User: The target is a ferrous iron transporter FeoA-like domain-containing protein from Alphaproteobacteria: MRKIPTSLDQLANRQRAVISGFLAAHGGLTQKLREIGFAEGDEVEILHRGLIGGSPLSVRLNRCIIALRKTEASQIQVVCVS

The starting design is a 77-residue minibinder: PEILELKDNKAVYKNKLGLEIEFIYEDGELLVDFAGNSSIDTIAVPSSEEPDYFSVTVYFEKDGKNYTTTFKIKKPQ

The predicted pose of the binder on its target:
């Protein structure tokens, strides 16, 4: 059951991580996420999950809060920070 | 621009395309709790740069078309 998170959607609430990359399969979505401000090296954490299915996610990106669905968040690869 | 107000620390944005987003105000932050529509691919970006308002930009896709909308949510007094 226990897994080490590898994408943003897998983080526990308030678990901090650093963006390490993006999946190529969602090129248009990846471009949109980069335009919003997601970039390798940025710190992220999950603040809130929706009641139904745990989506959308309220994500802290540095000092901004951005809402993503699980499918968008799964595009964002992460490395957890202890 | 459309201005929403919080009721019991919540606000709901709805539009004619079936987009529905519920916002929760908590500890000075605007969080999203999406109550009902999983068929619209949506990214919402609240900003708190103004003292009296959150500015919200929403990027969404429906039926292969991309949309952007902006509205404000008045901060609690």

Where do they meet?

Advisor: All structures and binding outcomes here are computational predictions, not experimental measurements. On the binder's third strand, Glu29 forms a salt bridge with target Arg60, Leu31 rests against target Leu47, His48, Ser58 and Ile65, and Val32 covers target Pro56 and Ala67. The fourth strand pairs with the target's backbone at Ala67, and the preceding loop reaches target Arg69.

User: What would you anticipate from D33H in the binder?

Advisor: A decline in predicted binding. Asp33 lies against target Leu51, but with histidine the candidate has no reliable placement, so contacts cannot explain the loss.

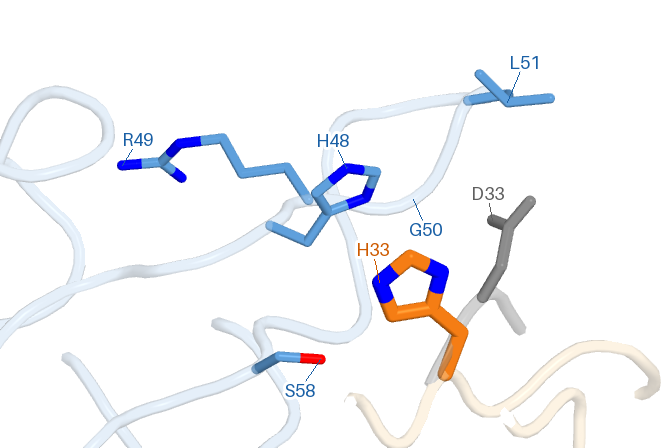
D33H near target His48, Leu51 and Ser58, with the old side chain gray, the new one orange and target residues blue. The close-ups each come from a single predicted structure, whose polar contacts are dashed; the text counts only contacts that most of the models share.

User: Which binds more tightly, the parent sequence or a candidate with L30F, V32I and I43F?

Advisor: The parent sequence, as modelled. There, Leu30 grazes target Ile65, Val32 covers target Pro56 and Ala67, and Ile43 sits among target Ile36, Leu68 and Glu72. All three substitutions add bulk, so crowding is plausible, but the candidate's position is uncertain and none can be singled out.

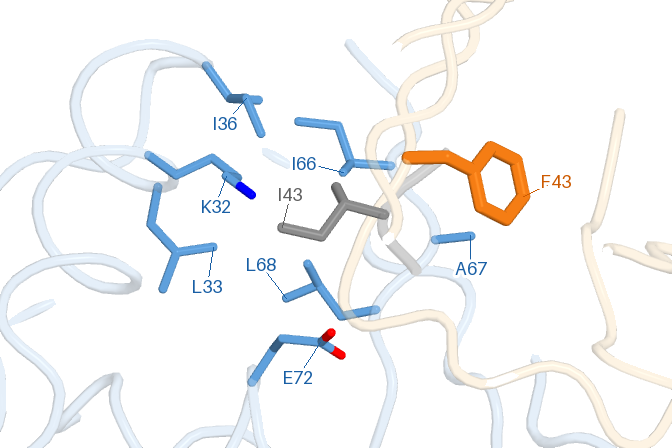
I43F, with the candidate laid onto the earlier pose, near target Ile36, Leu68 and Glu72.

User: Does F34I weaken or strengthen binding?

Advisor: It weakens predicted binding. Phe34 only brushes target Pro56, and the isoleucine candidate cannot be placed with confidence. So light a contact does not explain the result.

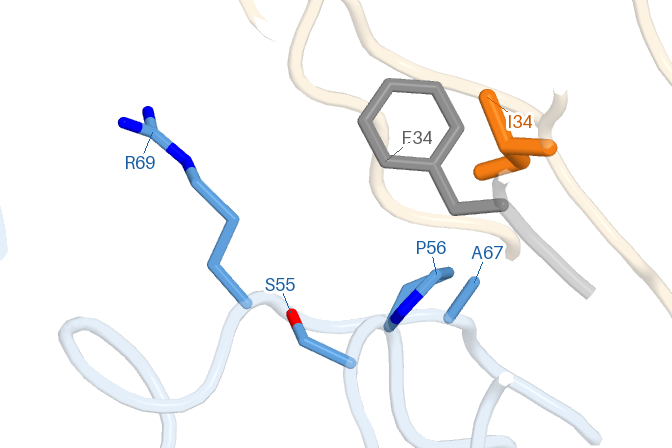
F34I near target Ser55, Pro56, Ala67 and Arg69.

User: Is D33E an upgrade?

Advisor: Yes, a predicted upgrade. Glu33 keeps aspartate's packing against target Leu51, and adds a backbone hydrogen bond with that residue and a hydrogen bond to target His48. The charge is the same, so the extra methylene probably supplies useful reach. This becomes the parent sequence.

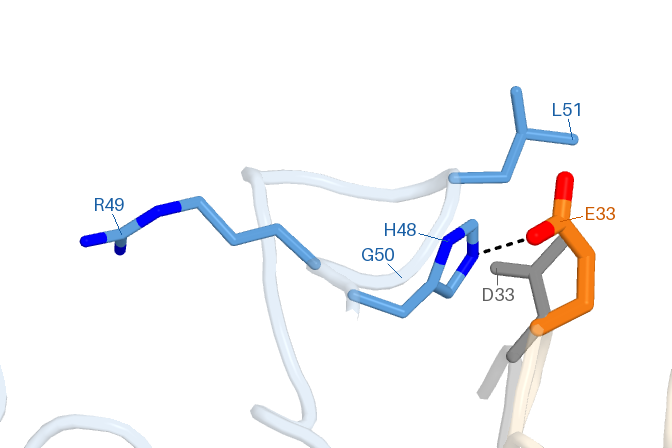
D33E beside target His48, Arg49, Gly50 and Leu51.

User: Give a verdict on V32A: tighter, looser or the same?

Advisor: Looser, in the prediction. Valine packs against target Pro56 and Ala67 and makes a backbone hydrogen bond to target Ser58, whereas alanine scarcely reaches them. Binder Glu33 also loses its backbone bond with target Leu51, and binder Glu29 a salt bridge with target Arg14. Valine's branched side chain may help seat the whole strand.

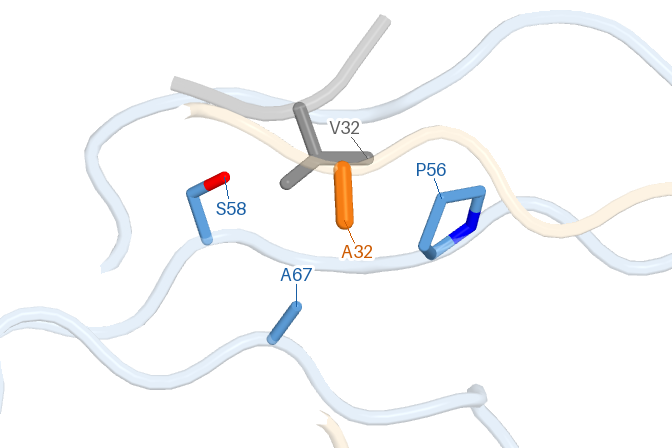
V32A beside target Pro56, Ser58 and Ala67.

User: Do V32I, F34W and A35E together leave binding unchanged?

Advisor: No, predicted binding falls sharply. In the parent sequence, Val32 and Ala35 lean on target Pro56, and Phe34 on target Ile52. Added bulk and a new charge may suit this nonpolar patch poorly, but no dependable arrangement emerges to show which matters.

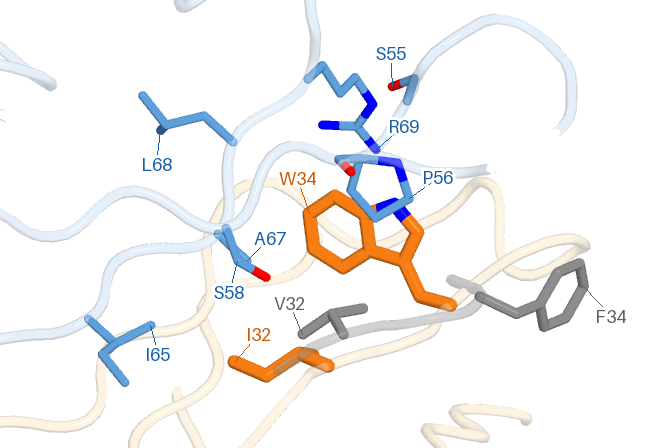
V32I and F34W near target Pro56, Ser58, Ala67 and Arg69.

User: What would you expect from E49D?

Advisor: Essentially no predicted change. Binder position 49 lies in a loop, and neither acid makes lasting contact with the target. The parent sequence keeps Glu49.

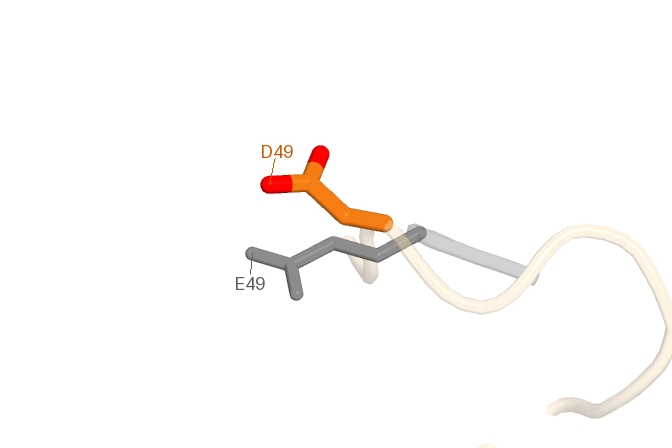
E49D, with no target residue close enough to be drawn.

User: Compare a candidate carrying I40Y and T42F with the parent sequence. Which binds more tightly?

Advisor: The candidate, by a large predicted margin. In the binder's loop, Ile40 only skims target Arg69, while Tyr40 packs against it and makes a backbone hydrogen bond. On the fourth strand, Thr42 touches target Ile36 and Leu68, while Phe42 spreads across target Lys32, Leu33, Ile66 and Leu68. Binder Glu61 gains a salt bridge with target Lys32, though binder Ile43 leaves target Ala67.

Burying a ring between the target's helix and strand plausibly helps, but the credit belongs to the pair. Both are carried forward.

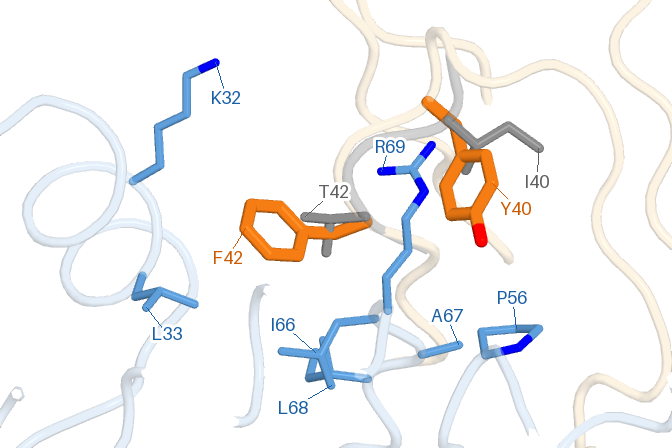
T42F and I40Y near target Lys32, Leu33, Ile66, Leu68 and Arg69.

User: Do L31F, F34G and S55T weaken or strengthen binding?

Advisor: They strengthen it, as computed. Phe31 keeps leucine's contacts with target Leu47, His48 and Ser58 and also reaches Ile65, which leucine in the parent sequence does not. Gly34 gives up packing on target Ile52, and binder position 55 has no steady contact either way. Binder Ile24 and Ala35 also lose packing on target His48 and Pro56, respectively. The broader ring at 31 may outweigh these losses, though it is not tested alone. All three enter the parent sequence.

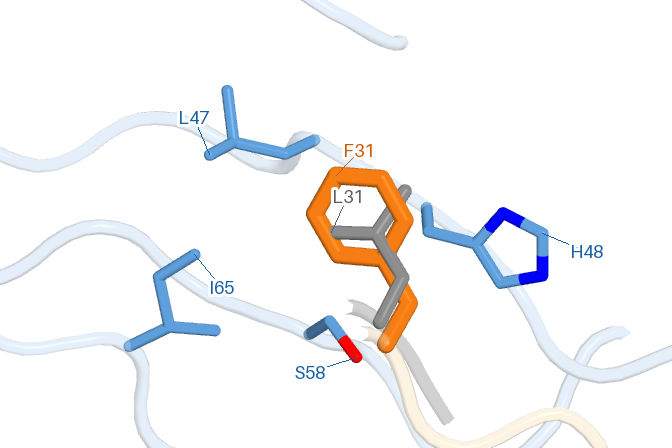
L31F beside target Leu47, His48, Ser58 and Ile65.

User: Is the combination of F31Q, E33R and A35K an upgrade?

Advisor: No, a large predicted downgrade, with no trustworthy bound structure. It makes the well-packed Phe31 polar, reverses the charge of Glu33, which bonds to target His48, and puts lysine near target Pro56. Lost packing and added positive charge near an arginine-rich site are both possible causes.

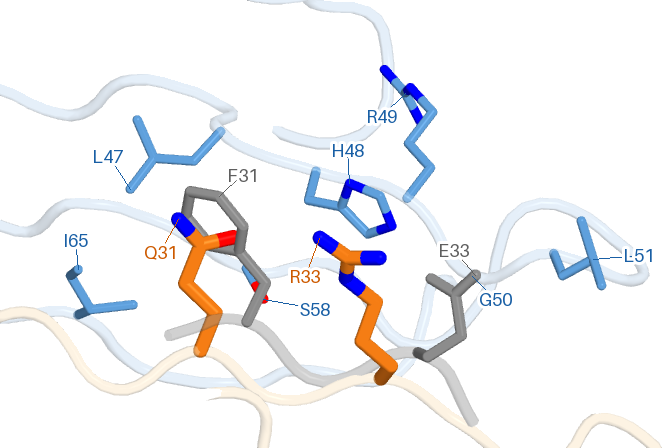
F31Q and E33R near target Leu47, His48, Arg49, Leu51 and Ile65.

User: What is the verdict on E49D in the current parent sequence: tighter, looser or the same?

Advisor: About the same predicted binding. This binder loop position still holds no stable contact with either side chain, and Glu49 stays.

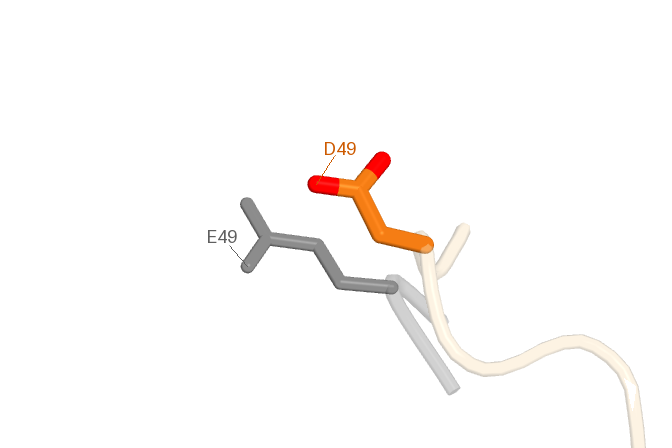
E49D, with no target residue near enough to appear.

User: Do G34L, Y40I and P46I leave binding unchanged?

Advisor: No, predicted binding goes up. Gly34 only brushes target Pro56, whereas Leu34 packs against target Leu51 and Ile52. Pro46 rests on target Cys64, whereas Ile46 lies against target Ile65 and forms a backbone hydrogen bond with it. Proline lacks a backbone NH, so replacing it may extend the strand pairing.

Ile40 loses tyrosine's backbone bond to target Arg69, but binder Asp41 switches its salt bridge from target Lys32 to that arginine. Binder Phe42 leaves target Lys32 and Leu33, while binder Ile43 gains target Ile36. The three substitutions go forward together, their separate effects unresolved.

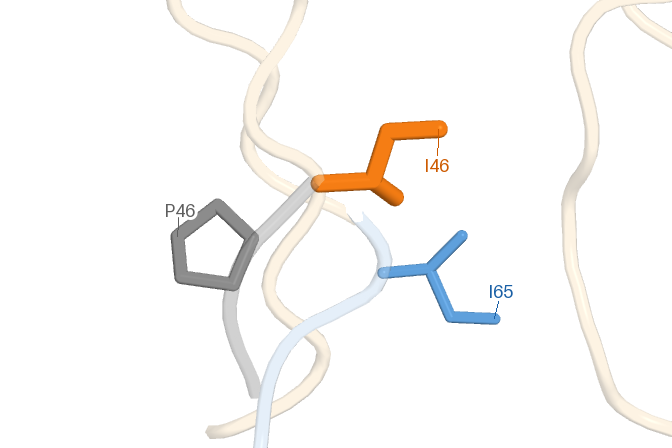
P46I beside target Ile65, with the old binder laid onto the new pose.

User: What outcome would you anticipate for E29D?

Advisor: A predicted decline. Both acids pair with target Arg60 and touch target Ile65, so the local contacts do not explain it. Farther away, the binder's loop gains backbone bonds to target Arg69, but Asp41 loses its salt bridge there and binder Ile43 leaves target Leu68. The shorter side chain may shift the binder as it holds Arg60.

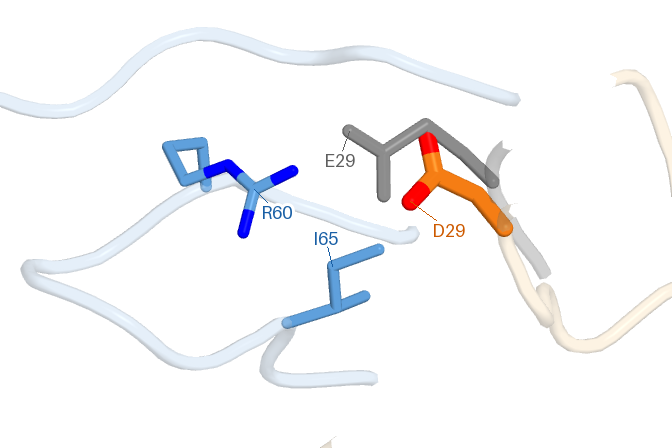
E29D beside target Arg60 and Ile65.

User: Which holds the target more tightly, a candidate with L30M, V32L and E33R or the parent sequence?

Advisor: The parent sequence, by a wide computed margin. Met30 and Leu32 keep their predecessors' contacts, but Arg33 loses glutamate's bonds with target His48 and Leu51 and merely skims target Pro56. Binder Phe31 also comes off target Ser58 and Ile65, and binder Leu34 off target Ile52. Arginine is a reasonable suspect, since both candidates containing it fare much worse, but neither isolates it.

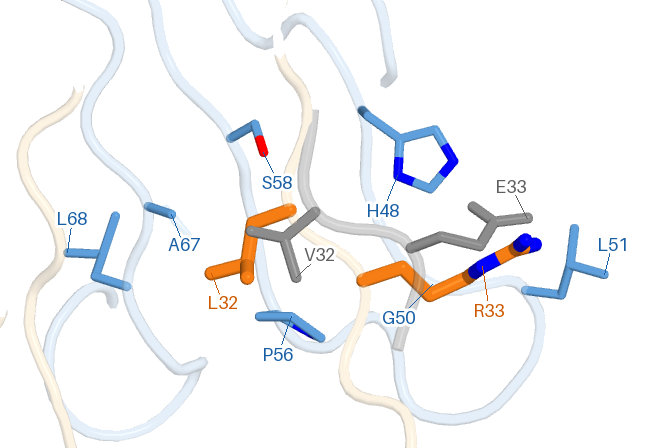
V32L and E33R near target His48, Leu51, Pro56, Ser58 and Ala67.

User: Do F31Y, V45F and S47L strengthen or weaken binding?

Advisor: They weaken modelled binding. Tyr31 touches the same residues as phenylalanine. Val45 packs against target Ile36, Cys64 and Ile66, whereas Phe45 pairs with target Ala67. Ser47 grazes target Cys64, whereas Leu47 pairs with target Ile65. In the parent sequence those backbone partners belong to binder Ala44 and Ile46, which suggests the strand slips by one residue. The salt bridge from binder Asp41 to target Arg69 also disappears.

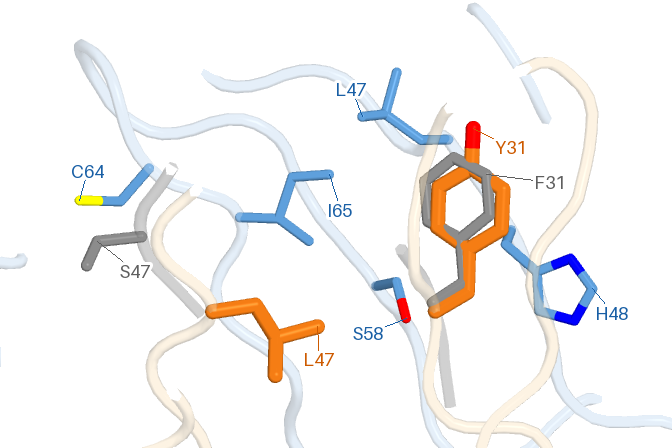
F31Y and S47L near target Leu47, His48, Ser58, Cys64 and Ile65.

User: Is A35L an upgrade?

Advisor: No, a predicted downgrade. Ala35 fits against target Pro56, while leucine makes only glancing contact with it and target Arg69. Binder Ile43 loses target Leu68, and binder Asp41 comes near the like charge of target Glu72. The larger side chain may nudge the binder into a poorer fit.

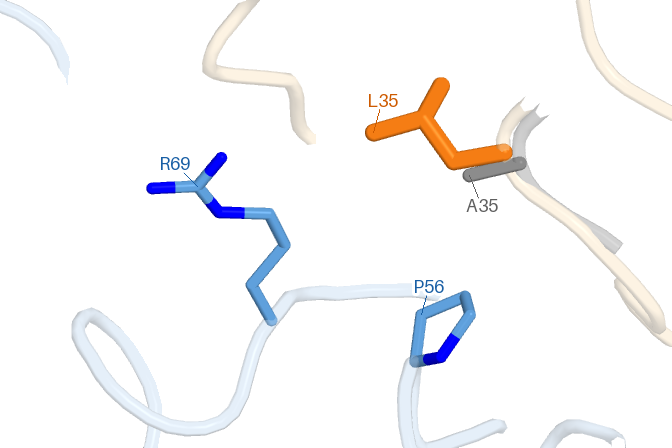
A35L near target Pro56 and Arg69.

User: Which design comes out best overall?

Advisor: The one carrying L31F, D33E, F34L, T42F, P46I and S55T relative to the start: PEILELKDNKAVYKNKLGLEIEFIYEDGELFVELAGNSSIDFIAVISSEEPDYFTVTVYFEKDGKNYTTTFKIKKPQ

It is predicted to bind far better than the starting design, with a confidently modelled interface.

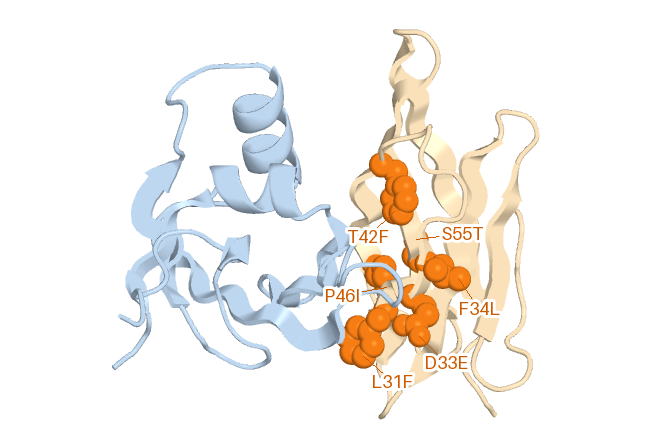
The whole final complex, with the target pale blue, the binder pale orange and side chains that differ from the start as orange spheres.

User: What does this target want from a binder?

Advisor: The predictions favor two largely nonpolar strands with well-placed acids. On the binder's third strand, they favor glutamate over aspartate at 29 and 33, facing target Arg60 and His48. Phe31 covers target Leu47 and Ile65, Val32 and a small Ala35 fit against target Pro56, and Leu34 meets target Leu51 and Ile52.

On the fourth strand, Ala44 and Ile46 pair with the target's backbone, while aliphatic Ile43 and Val45 join binder Tyr59 around target Ile36. Loop residue Asp41 pairs with target Arg69. Support for binder Phe31, Leu34, Phe42 and Ile46 comes only from combined substitutions.

The predictions disfavor alanine at binder position 32, histidine at 33, isoleucine at 34 and leucine at 35. Less directly, they argue against positive charge at 33 or 35, glutamine at 31, and phenylalanine at 43 or 45.